The starting design, an antibody Fv, lay along a mostly helical face of its target, a SWIM-type domain-containing protein from Porticoccus sp. All structures and binding outcomes here were computed, not measured.

Target: MRVVLSIQGSSDEPYEVVFEREGEVLIGSCTCRAAQFGQICKHRILLLSGDEIYLSGSDVVKVKEQLKALVEGSDLEVELGRISELSTMKTEVDRELKKCKKHMVELLNRDL

Starting design: VH: EVQLVESGGGLVQPGGSLRLSCAASGFSVSEVNMSWVRQAPGKGLEWVATIWGILGFTYYLDSVKGRFTISRDSSKNTLYLQMNSLRAEDTAVYYCAPYSLAGFGYWGQGTLVTVSS VL: DIQMTQSPSSLSASVGDRVTITCKASQNIDTRVAWYQQKPGKAPKTLIYLASTLYTGVPSRFSGSGSGTDFTLTISSLQPEDFATYFCLQYNPKTSTFGQGTKVEIK

The two are predicted to dock like this:
């Protein structure tokens, strides 16, 4: 199973992301600079995580279905699940942090 | 403030259907992982289903697989459990809860489903 | 599937007692264990996650330990509000499994 995606980031040139699956093994490549230098490529991770930045626009439903089929039963499924657990907890932490900062600013702005 | 309110429980005959709802406030159900957990009267807790990730990966307790469907509607900020082909052993209080690295961090009040002829 | 065998199923204790509840997993689950407290007619409350991490707002008399297959919840000095049923949970993105529960009753 092979899925090729052309995505538009902040640059003028679109990135090509290719996912390939053989049995349980899921691999992926990206034409971005980080991937070309062997670094963590946000495009591959965010696409497999379903981030809306890269899944907005035409054919979103079809792309989501393709990515879901790639991931289900693959060797990356558990790790994506663990990332999702962390992301849910981070969302909760970020909300509480924002509340604390807002209250701190209210206190700093008081008159003596 | 986070709130979870389950509804849609009631009395139903074996083979019947119900749809449970979990209305959320204080967060988006499409941004967090969500689960259903049930408890038969006087019995222990049993995980039923989870939906996780923006792509909506779903997993089910073996005994409900093919009969129950977990879903969510971001426009209504609501988690659902569609229950079909109900059996007496499905009688329980059904809770919704977010699923994270902390497990099921907080829970709604529950809604009672009774499957009886 | 992963089974969680919780023991004891019930115990009687007095205020001030040290209480220990154990769970055994059917396979290695690292530290993926949470502990819950439930009072009659109420939803469960989280006490511990990742085997030993105290959930926000939980009193320090609660502690958890273990890794691999053997896990323990300890209440160092039982208080009147601690008479409840306790559950362990194994959790992962695909499946989650509760222990059978331990009822802690007034002696």
């Amino acid at each position: 199973m092979r899925v090729v995606l052309s995505i538009q980031g902040s640059s003028d040139e679109p990135y090509e992301v290719v996912f390939e699956r053989e049995g349980e093994v899921l691999i992926g490549s990206c034409t971005c600079r980080a991937a070309q230098f062997g670094q963590i490529c946000k495009h591959r991770i965010l696409l497999l995580s379903g981030d809306e930045i890269y899944l907005s626009g035409s054919d979103v439903v079809k792309v989501k279905e393709q990515l879901k089929a790639l991931v289900e039963g693959s060797d990356l499924e558990v790790e994506l699940g663990r990332i999702s657990e962390l992301s849910t907890m981070k969302t909760e932490v970020d909300r509480e942090l924002k509340k604390c900062k807002k209250h701190m600013v209210e206190l700093l702005n008081r008159d003596l | 403030e986070v709130q979870l309110v389950e509804s849609g429980g009631g009395l139903v005959q074996p083979g019947g259907s119900l749809r449970l709802s979990c209305a959320a406030s204080g967060f988006s159900v499409s941004e967090v992982n969500m689960s259903w957990v049930r408890q038969a009267p006087g019995k222990g807790l049993e995980w039923v289903a989870t939906i996780w990730g923006i792509l909506g990966f779903t997993y089910y307790l073996d005994s409900v697989k093919g009969r129950f469907t977990i879903s969510r509607d971001s426009s209504k900020n609501t988690l659902y459990l569609q229950m079909n082909s109900l059996r007496a052993e499905d009688t329980a209080v059904y809770y919704c809860a977010p699923y994270s690295l902390a497990g099921f961090g907080y829970w709604g009040q529950g809604t009672l489903v009774t499957v009886s002829s | 599937d992963i089974q969680m065998t919780q023991s004891p199923s019930s115990l009687s204790a007095s205020v001030g007692d040290r209480v220990t509840i154990t769970c055994k997993a059917s396979q290695n689950i690292d530290t993926r264990v949470a502990w819950y407290q439930q009072k009659p007619g109420k939803a469960p409350k989280t006490l511990i996650y990742l085997a030993s991490t105290l959930y926000t707002g939980v009193p320090s008399r609660f502690s958890g330990s273990g890794s691999g297959t053997d896990f323990t919840l300890t209440i160092s000095s039982l208080q009147p509000e601690d008479f409840a049923t306790y559950f362990c949970l194994q959790y992962n993105p695909k499946t989650s499994t509760f222990g059978q529960g331990t009822k802690v009753e007034i002696k």

Numbering is sequential along each chain, and residues without a heavy-chain or light-chain label are the target's. CDR-H2 covered a patch around Gly50, Leu67, Val71 and Leu80, while CDR-H3 met Glu85, Thr88 and Met89. Each design was compared with its parent, the best design up to that point.

The first edit was heavy-chain tyrosine 99 to leucine, at a CDR-H3 residue that packed against Glu85 and hydrogen-bonded to it. Predicted affinity decreased sharply. The complex could not be modelled with confidence, though the loss of a hydroxyl facing a carboxylate was a plausible cause.

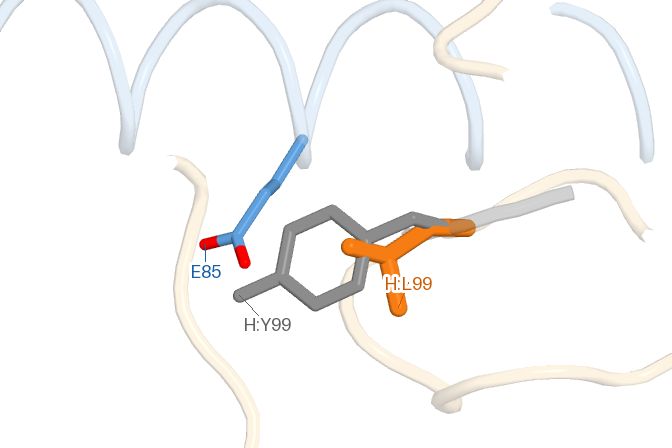
Heavy-chain tyrosine 99 to leucine beside Glu85, with the old side chain gray, the new one orange and target residues blue. Each close-up shows one of several predicted models, with close polar atoms joined by dashes; some don't hold up in repeat predictions, and the text doesn't count them.

Next came heavy-chain phenylalanine 57 to arginine, replacing a CDR-H2 ring that rested on Lys68, Val71 and Glu72. Predicted affinity was far lower, and no reliable binding arrangement emerged. A flexible cation was probably a poor cover for the valine, especially beside a lysine.

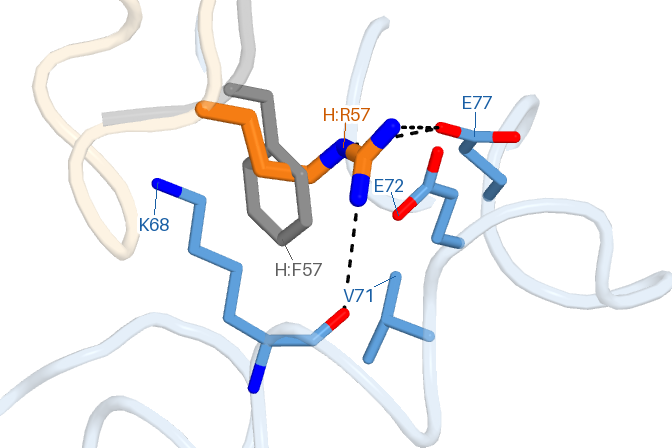
Heavy-chain phenylalanine 57 to arginine, with Lys68, Val71, Glu72 and Glu77.

One design paired heavy-chain isoleucine 54 to tryptophan with heavy-chain alanine 102 to serine. The isoleucine, in CDR-H2, packed on Gly50, and the alanine, in CDR-H3, grazed Met89. Predicted affinity increased, and both edits were kept. The indole spread over Leu47, Ser49, Gly50 and Lys64, while the serine only brushed Met89 and Glu92. Broader packing was the likelier explanation, though this design could not separate the edits.

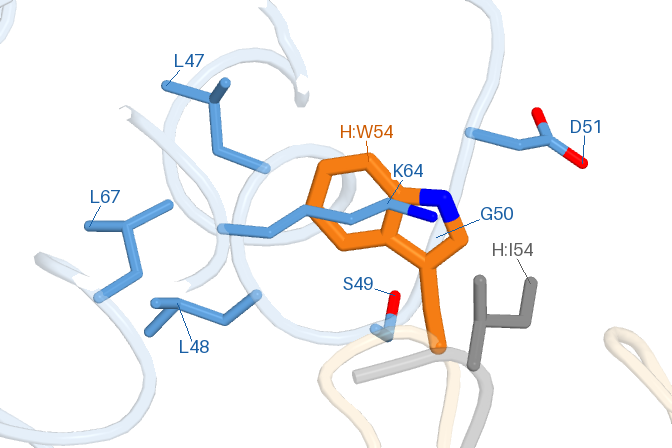
Heavy-chain isoleucine 54 to tryptophan, among Leu47, Ser49, Gly50 and Lys64.

Heavy-chain glycine 26 to threonine was then combined with heavy-chain tyrosine 106 to asparagine. The glycine, in CDR-H1, scarcely reached Arg95, whereas the tyrosine, in CDR-H3, packed on it and hydrogen-bonded to Arg95 and Glu96. This design had higher predicted affinity and became the parent. Both new residues made only glancing contact with Arg95, so the contacts did not explain the gain.

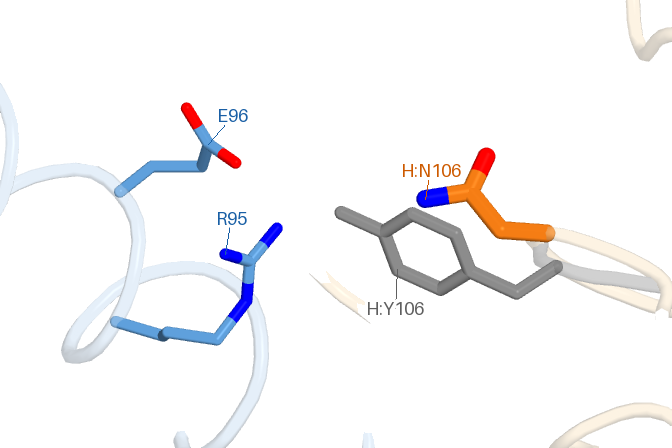
Heavy-chain tyrosine 106 to asparagine, near Arg95 and Glu96.

Heavy-chain tryptophan 54 to phenylalanine changed the ring lying on Leu47, Ser49, Gly50 and Lys64, at a residue whose backbone also hydrogen-bonded to Lys64. Predicted affinity increased, and the edit was carried forward. The phenyl ring took up a different position, against Ser49, Leu80, Ile83, Ser84 and Ser87. Being smaller and wholly nonpolar, it apparently suited a hydrophobic spot that the indole had not occupied.

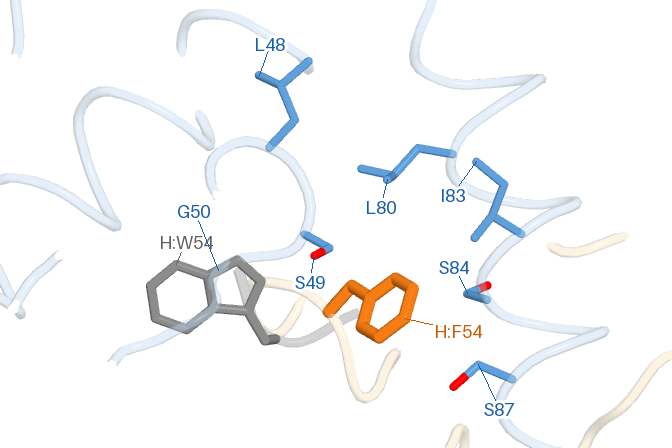
Heavy-chain tryptophan 54 to phenylalanine, with Ser49, Leu80, Ile83, Ser84 and Ser87.

The next design joined heavy-chain threonine 26 to glycine with light-chain lysine 94 to arginine. The threonine by now packed on Arg95, and the lysine, in CDR-L3, formed a salt bridge with Glu77. Predicted affinity was lower. The arginine lay against Glu77 without the salt bridge, despite retaining the charge, and the glycine hardly touched Arg95. Either loss could have been responsible.

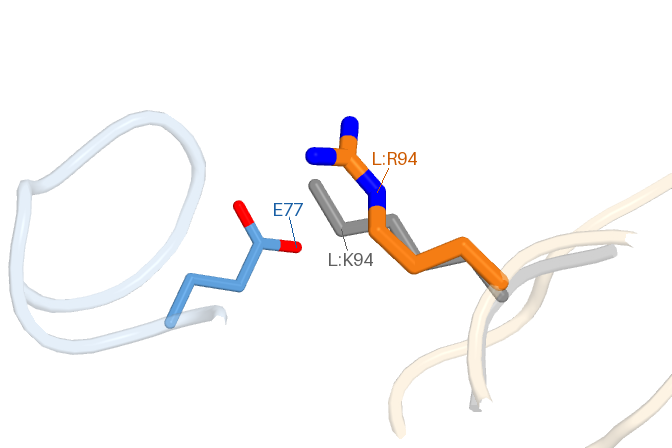
Light-chain lysine 94 to arginine, beside Glu77.

Heavy-chain tyrosine 99 to histidine put another polar ring in place of the one bonded to Glu85. Predicted affinity decreased. The histidine merely skimmed Glu85 and Thr88, and the backbone hydrogen bond between heavy-chain Leu101 and Glu85 disappeared. The shorter side chain seemed unable to reach the carboxylate and steady the loop.

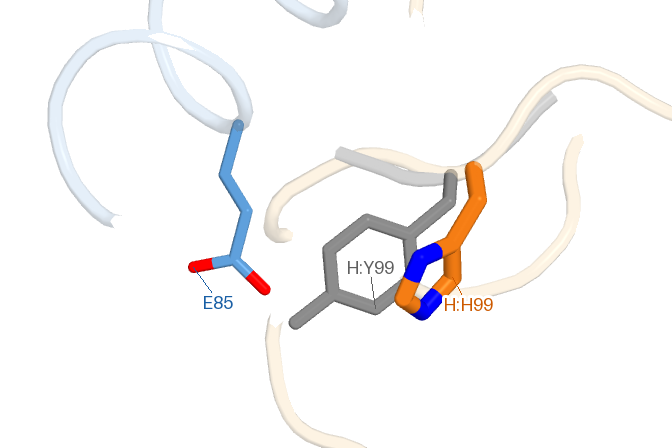
Heavy-chain tyrosine 99 to histidine, beside Glu85.

Heavy-chain glycine 53 to leucine added a side chain at a CDR-H2 position with no persistent target contact. With it, predicted affinity was higher, making this the new parent. The leucine packed on Ser84, probably filling spare room against the helix, although a few contacts elsewhere were lost, including that of heavy-chain Phe54 with Ser87.

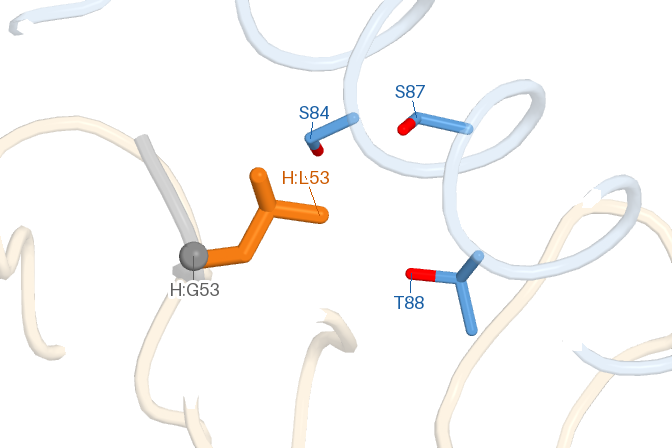
Heavy-chain glycine 53 to leucine, facing Ser84, Ser87 and Thr88.

Further along that loop, heavy-chain leucine 55 to glutamate altered a residue that packed on Ser49, Gly50 and Leu67. Predicted affinity was essentially unchanged, and the parent stayed. The glutamate made little contact, but heavy-chain Trp52 picked up Ser84 and heavy-chain Phe57 traded Glu72 for Ser49, so the neighbors may have compensated.

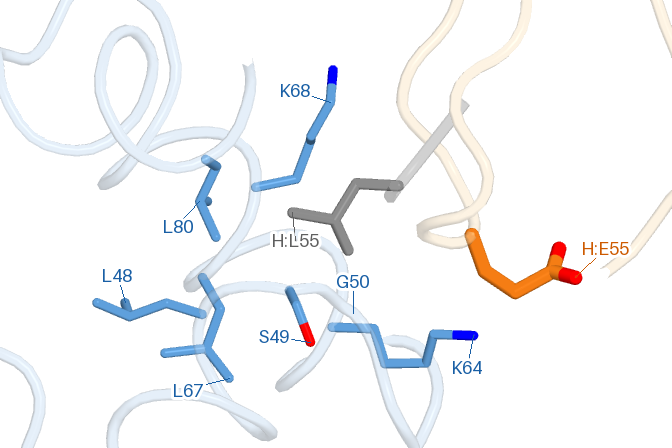
Heavy-chain leucine 55 to glutamate, near Ser49, Gly50, Lys64 and Leu67.

In CDR-L3, light-chain proline 93 to isoleucine replaced a residue sitting on Gly81 and Glu85. The design matched its parent in predicted affinity and was not kept. The isoleucine packed on Gly81 and Arg82, apparently exchanging one modest nonpolar contact for another.

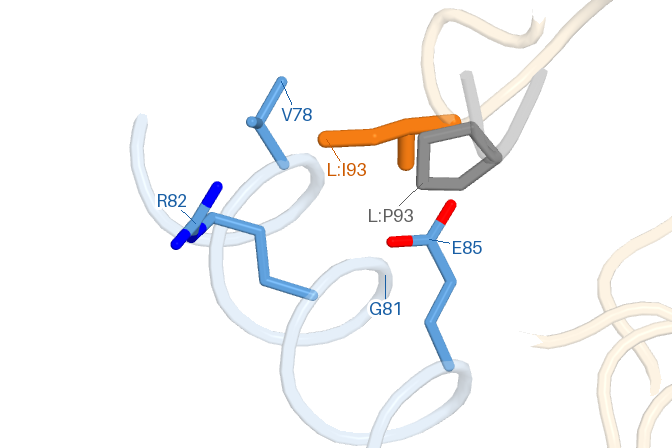
Light-chain proline 93 to isoleucine, with Val78, Gly81, Arg82 and Glu85.

Heavy-chain leucine 53 to tyrosine enlarged the side chain resting on Ser84. Predicted affinity decreased. The tyrosine packed on Ser87 instead, and heavy-chain Ser100 lost a hydrogen bond it had been making to Glu92. The ring may have been too bulky for the space that leucine filled.

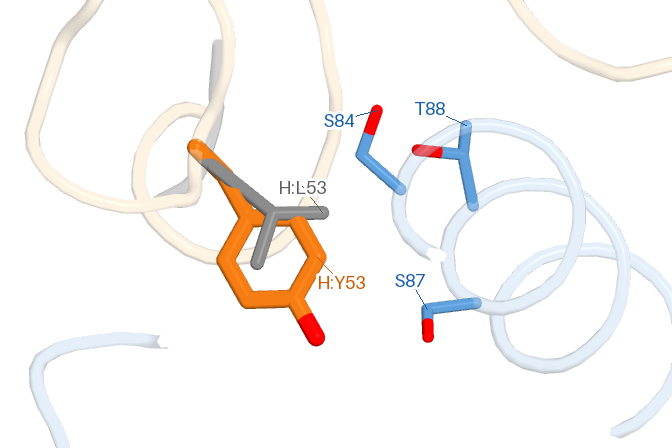
Heavy-chain leucine 53 to tyrosine, facing Ser84, Ser87 and Thr88.

Heavy-chain tyrosine 99 to arginine was tried together with light-chain proline 93 to asparagine. Both old residues contacted Glu85, and the proline also lay on Gly81. The pair gave lower predicted affinity. The arginine did form a salt bridge with Glu85, but the asparagine found no lasting contact, and heavy-chain Trp52 came off Glu77 and Leu80. The ion pair apparently did not make up for the lost packing, though neither edit could be blamed alone.

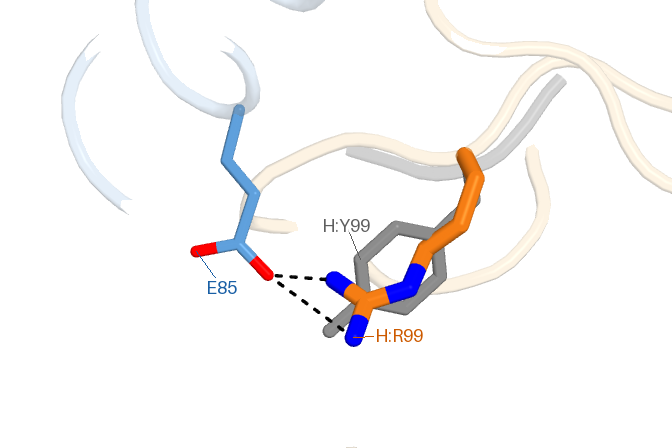
Heavy-chain tyrosine 99 to arginine, beside Glu85.

Heavy-chain tyrosine 59 to threonine shortened a CDR-H2 residue that hydrogen-bonded to Glu77. Predicted affinity was lower than the parent's. The threonine fell short of the target, and heavy-chain Trp52 lost its packing on Glu77, Leu80 and Gly81. This suggested that the tyrosine both bound the carboxylate and held the nearby indole in place.

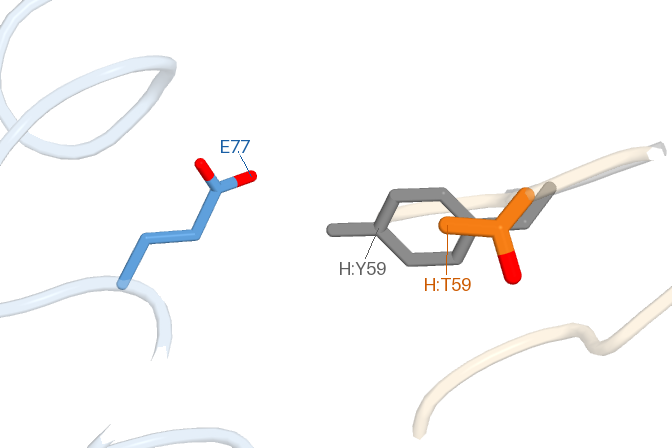
Heavy-chain tyrosine 59 to threonine, beside Glu77.

Heavy-chain serine 102 to alanine restored the original residue where the serine brushed Met89 and Glu92. Predicted affinity held about level, and the serine remained. The alanine just grazed Met89. The hydroxyl thus seemed to matter little, which pointed to heavy-chain Trp54 as the source of their earlier joint gain.

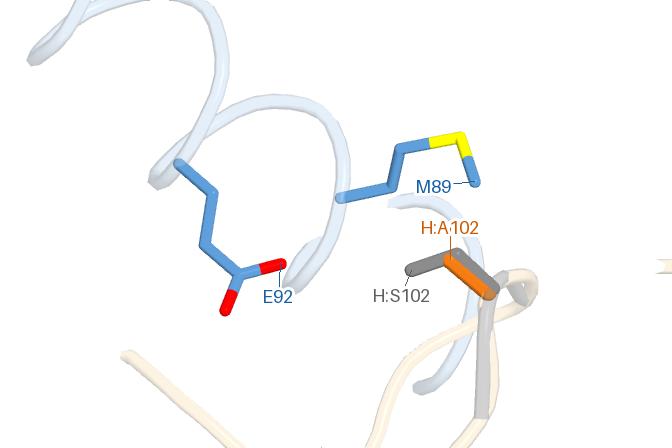
Heavy-chain serine 102 to alanine, near Met89 and Glu92.

Heavy-chain serine 100 to proline changed a CDR-H3 residue that packed on Thr88 and Met89 and hydrogen-bonded to Glu92. Predicted affinity decreased steeply. The proline touched Glu85 instead, heavy-chain Tyr99 and Leu101 both lost their hydrogen bonds to that glutamate, and the leucine left Met89. Proline restricts the backbone and lacks an amide hydrogen, so it probably distorted the loop.

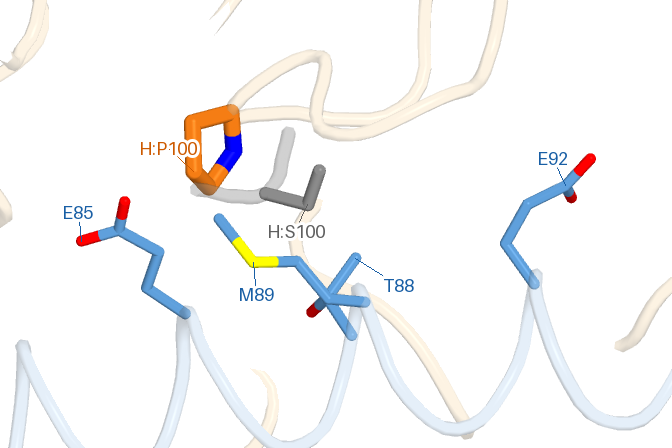
Heavy-chain serine 100 to proline, with Glu85, Thr88, Met89 and Glu92.

The best design overall was the one that introduced heavy-chain Leu53, and it also carried heavy-chain Thr26, Phe54, Ser102 and Asn106. Its interface was modelled with confidence, and its predicted affinity was far higher than the starting design's.

Final design: VH: EVQLVESGGGLVQPGGSLRLSCAASTFSVSEVNMSWVRQAPGKGLEWVATIWLFLGFTYYLDSVKGRFTISRDSSKNTLYLQMNSLRAEDTAVYYCAPYSLSGFGNWGQGTLVTVSS VL: DIQMTQSPSSLSASVGDRVTITCKASQNIDTRVAWYQQKPGKAPKTLIYLASTLYTGVPSRFSGSGSGTDFTLTISSLQPEDFATYFCLQYNPKTSTFGQGTKVEIK

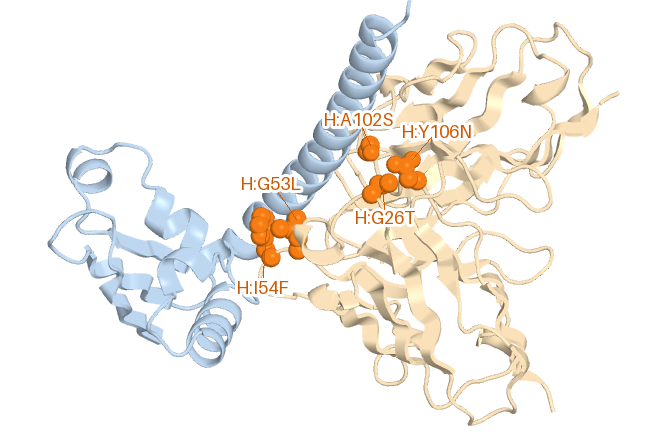
The final complex, with the target pale blue, the binder pale orange and side chains that differ from the start as orange spheres.

The predictions favored a binder that engaged two glutamates and covered the nonpolar surface nearby. Glu85 was best met by heavy-chain Tyr99 and the backbone of heavy-chain Leu101, with heavy-chain Ser100 between them and a salt bridge from light-chain Arg32. Glu77 was held by the long reach of heavy-chain Tyr59 and the charge of light-chain Lys94. For packing, the predictions preferred heavy-chain Phe57 over Val71, heavy-chain Phe54 against Leu80 and Ile83, and the medium-sized heavy-chain Leu53 on Ser84. Heavy-chain positions 55 and 102 and light-chain position 93 each tolerated the single edit tried there. The changes to avoid were shorter replacements for either glutamate-binding tyrosine and, in the heavy chain, arginine at 57, a bulky ring at 53 and proline at 100.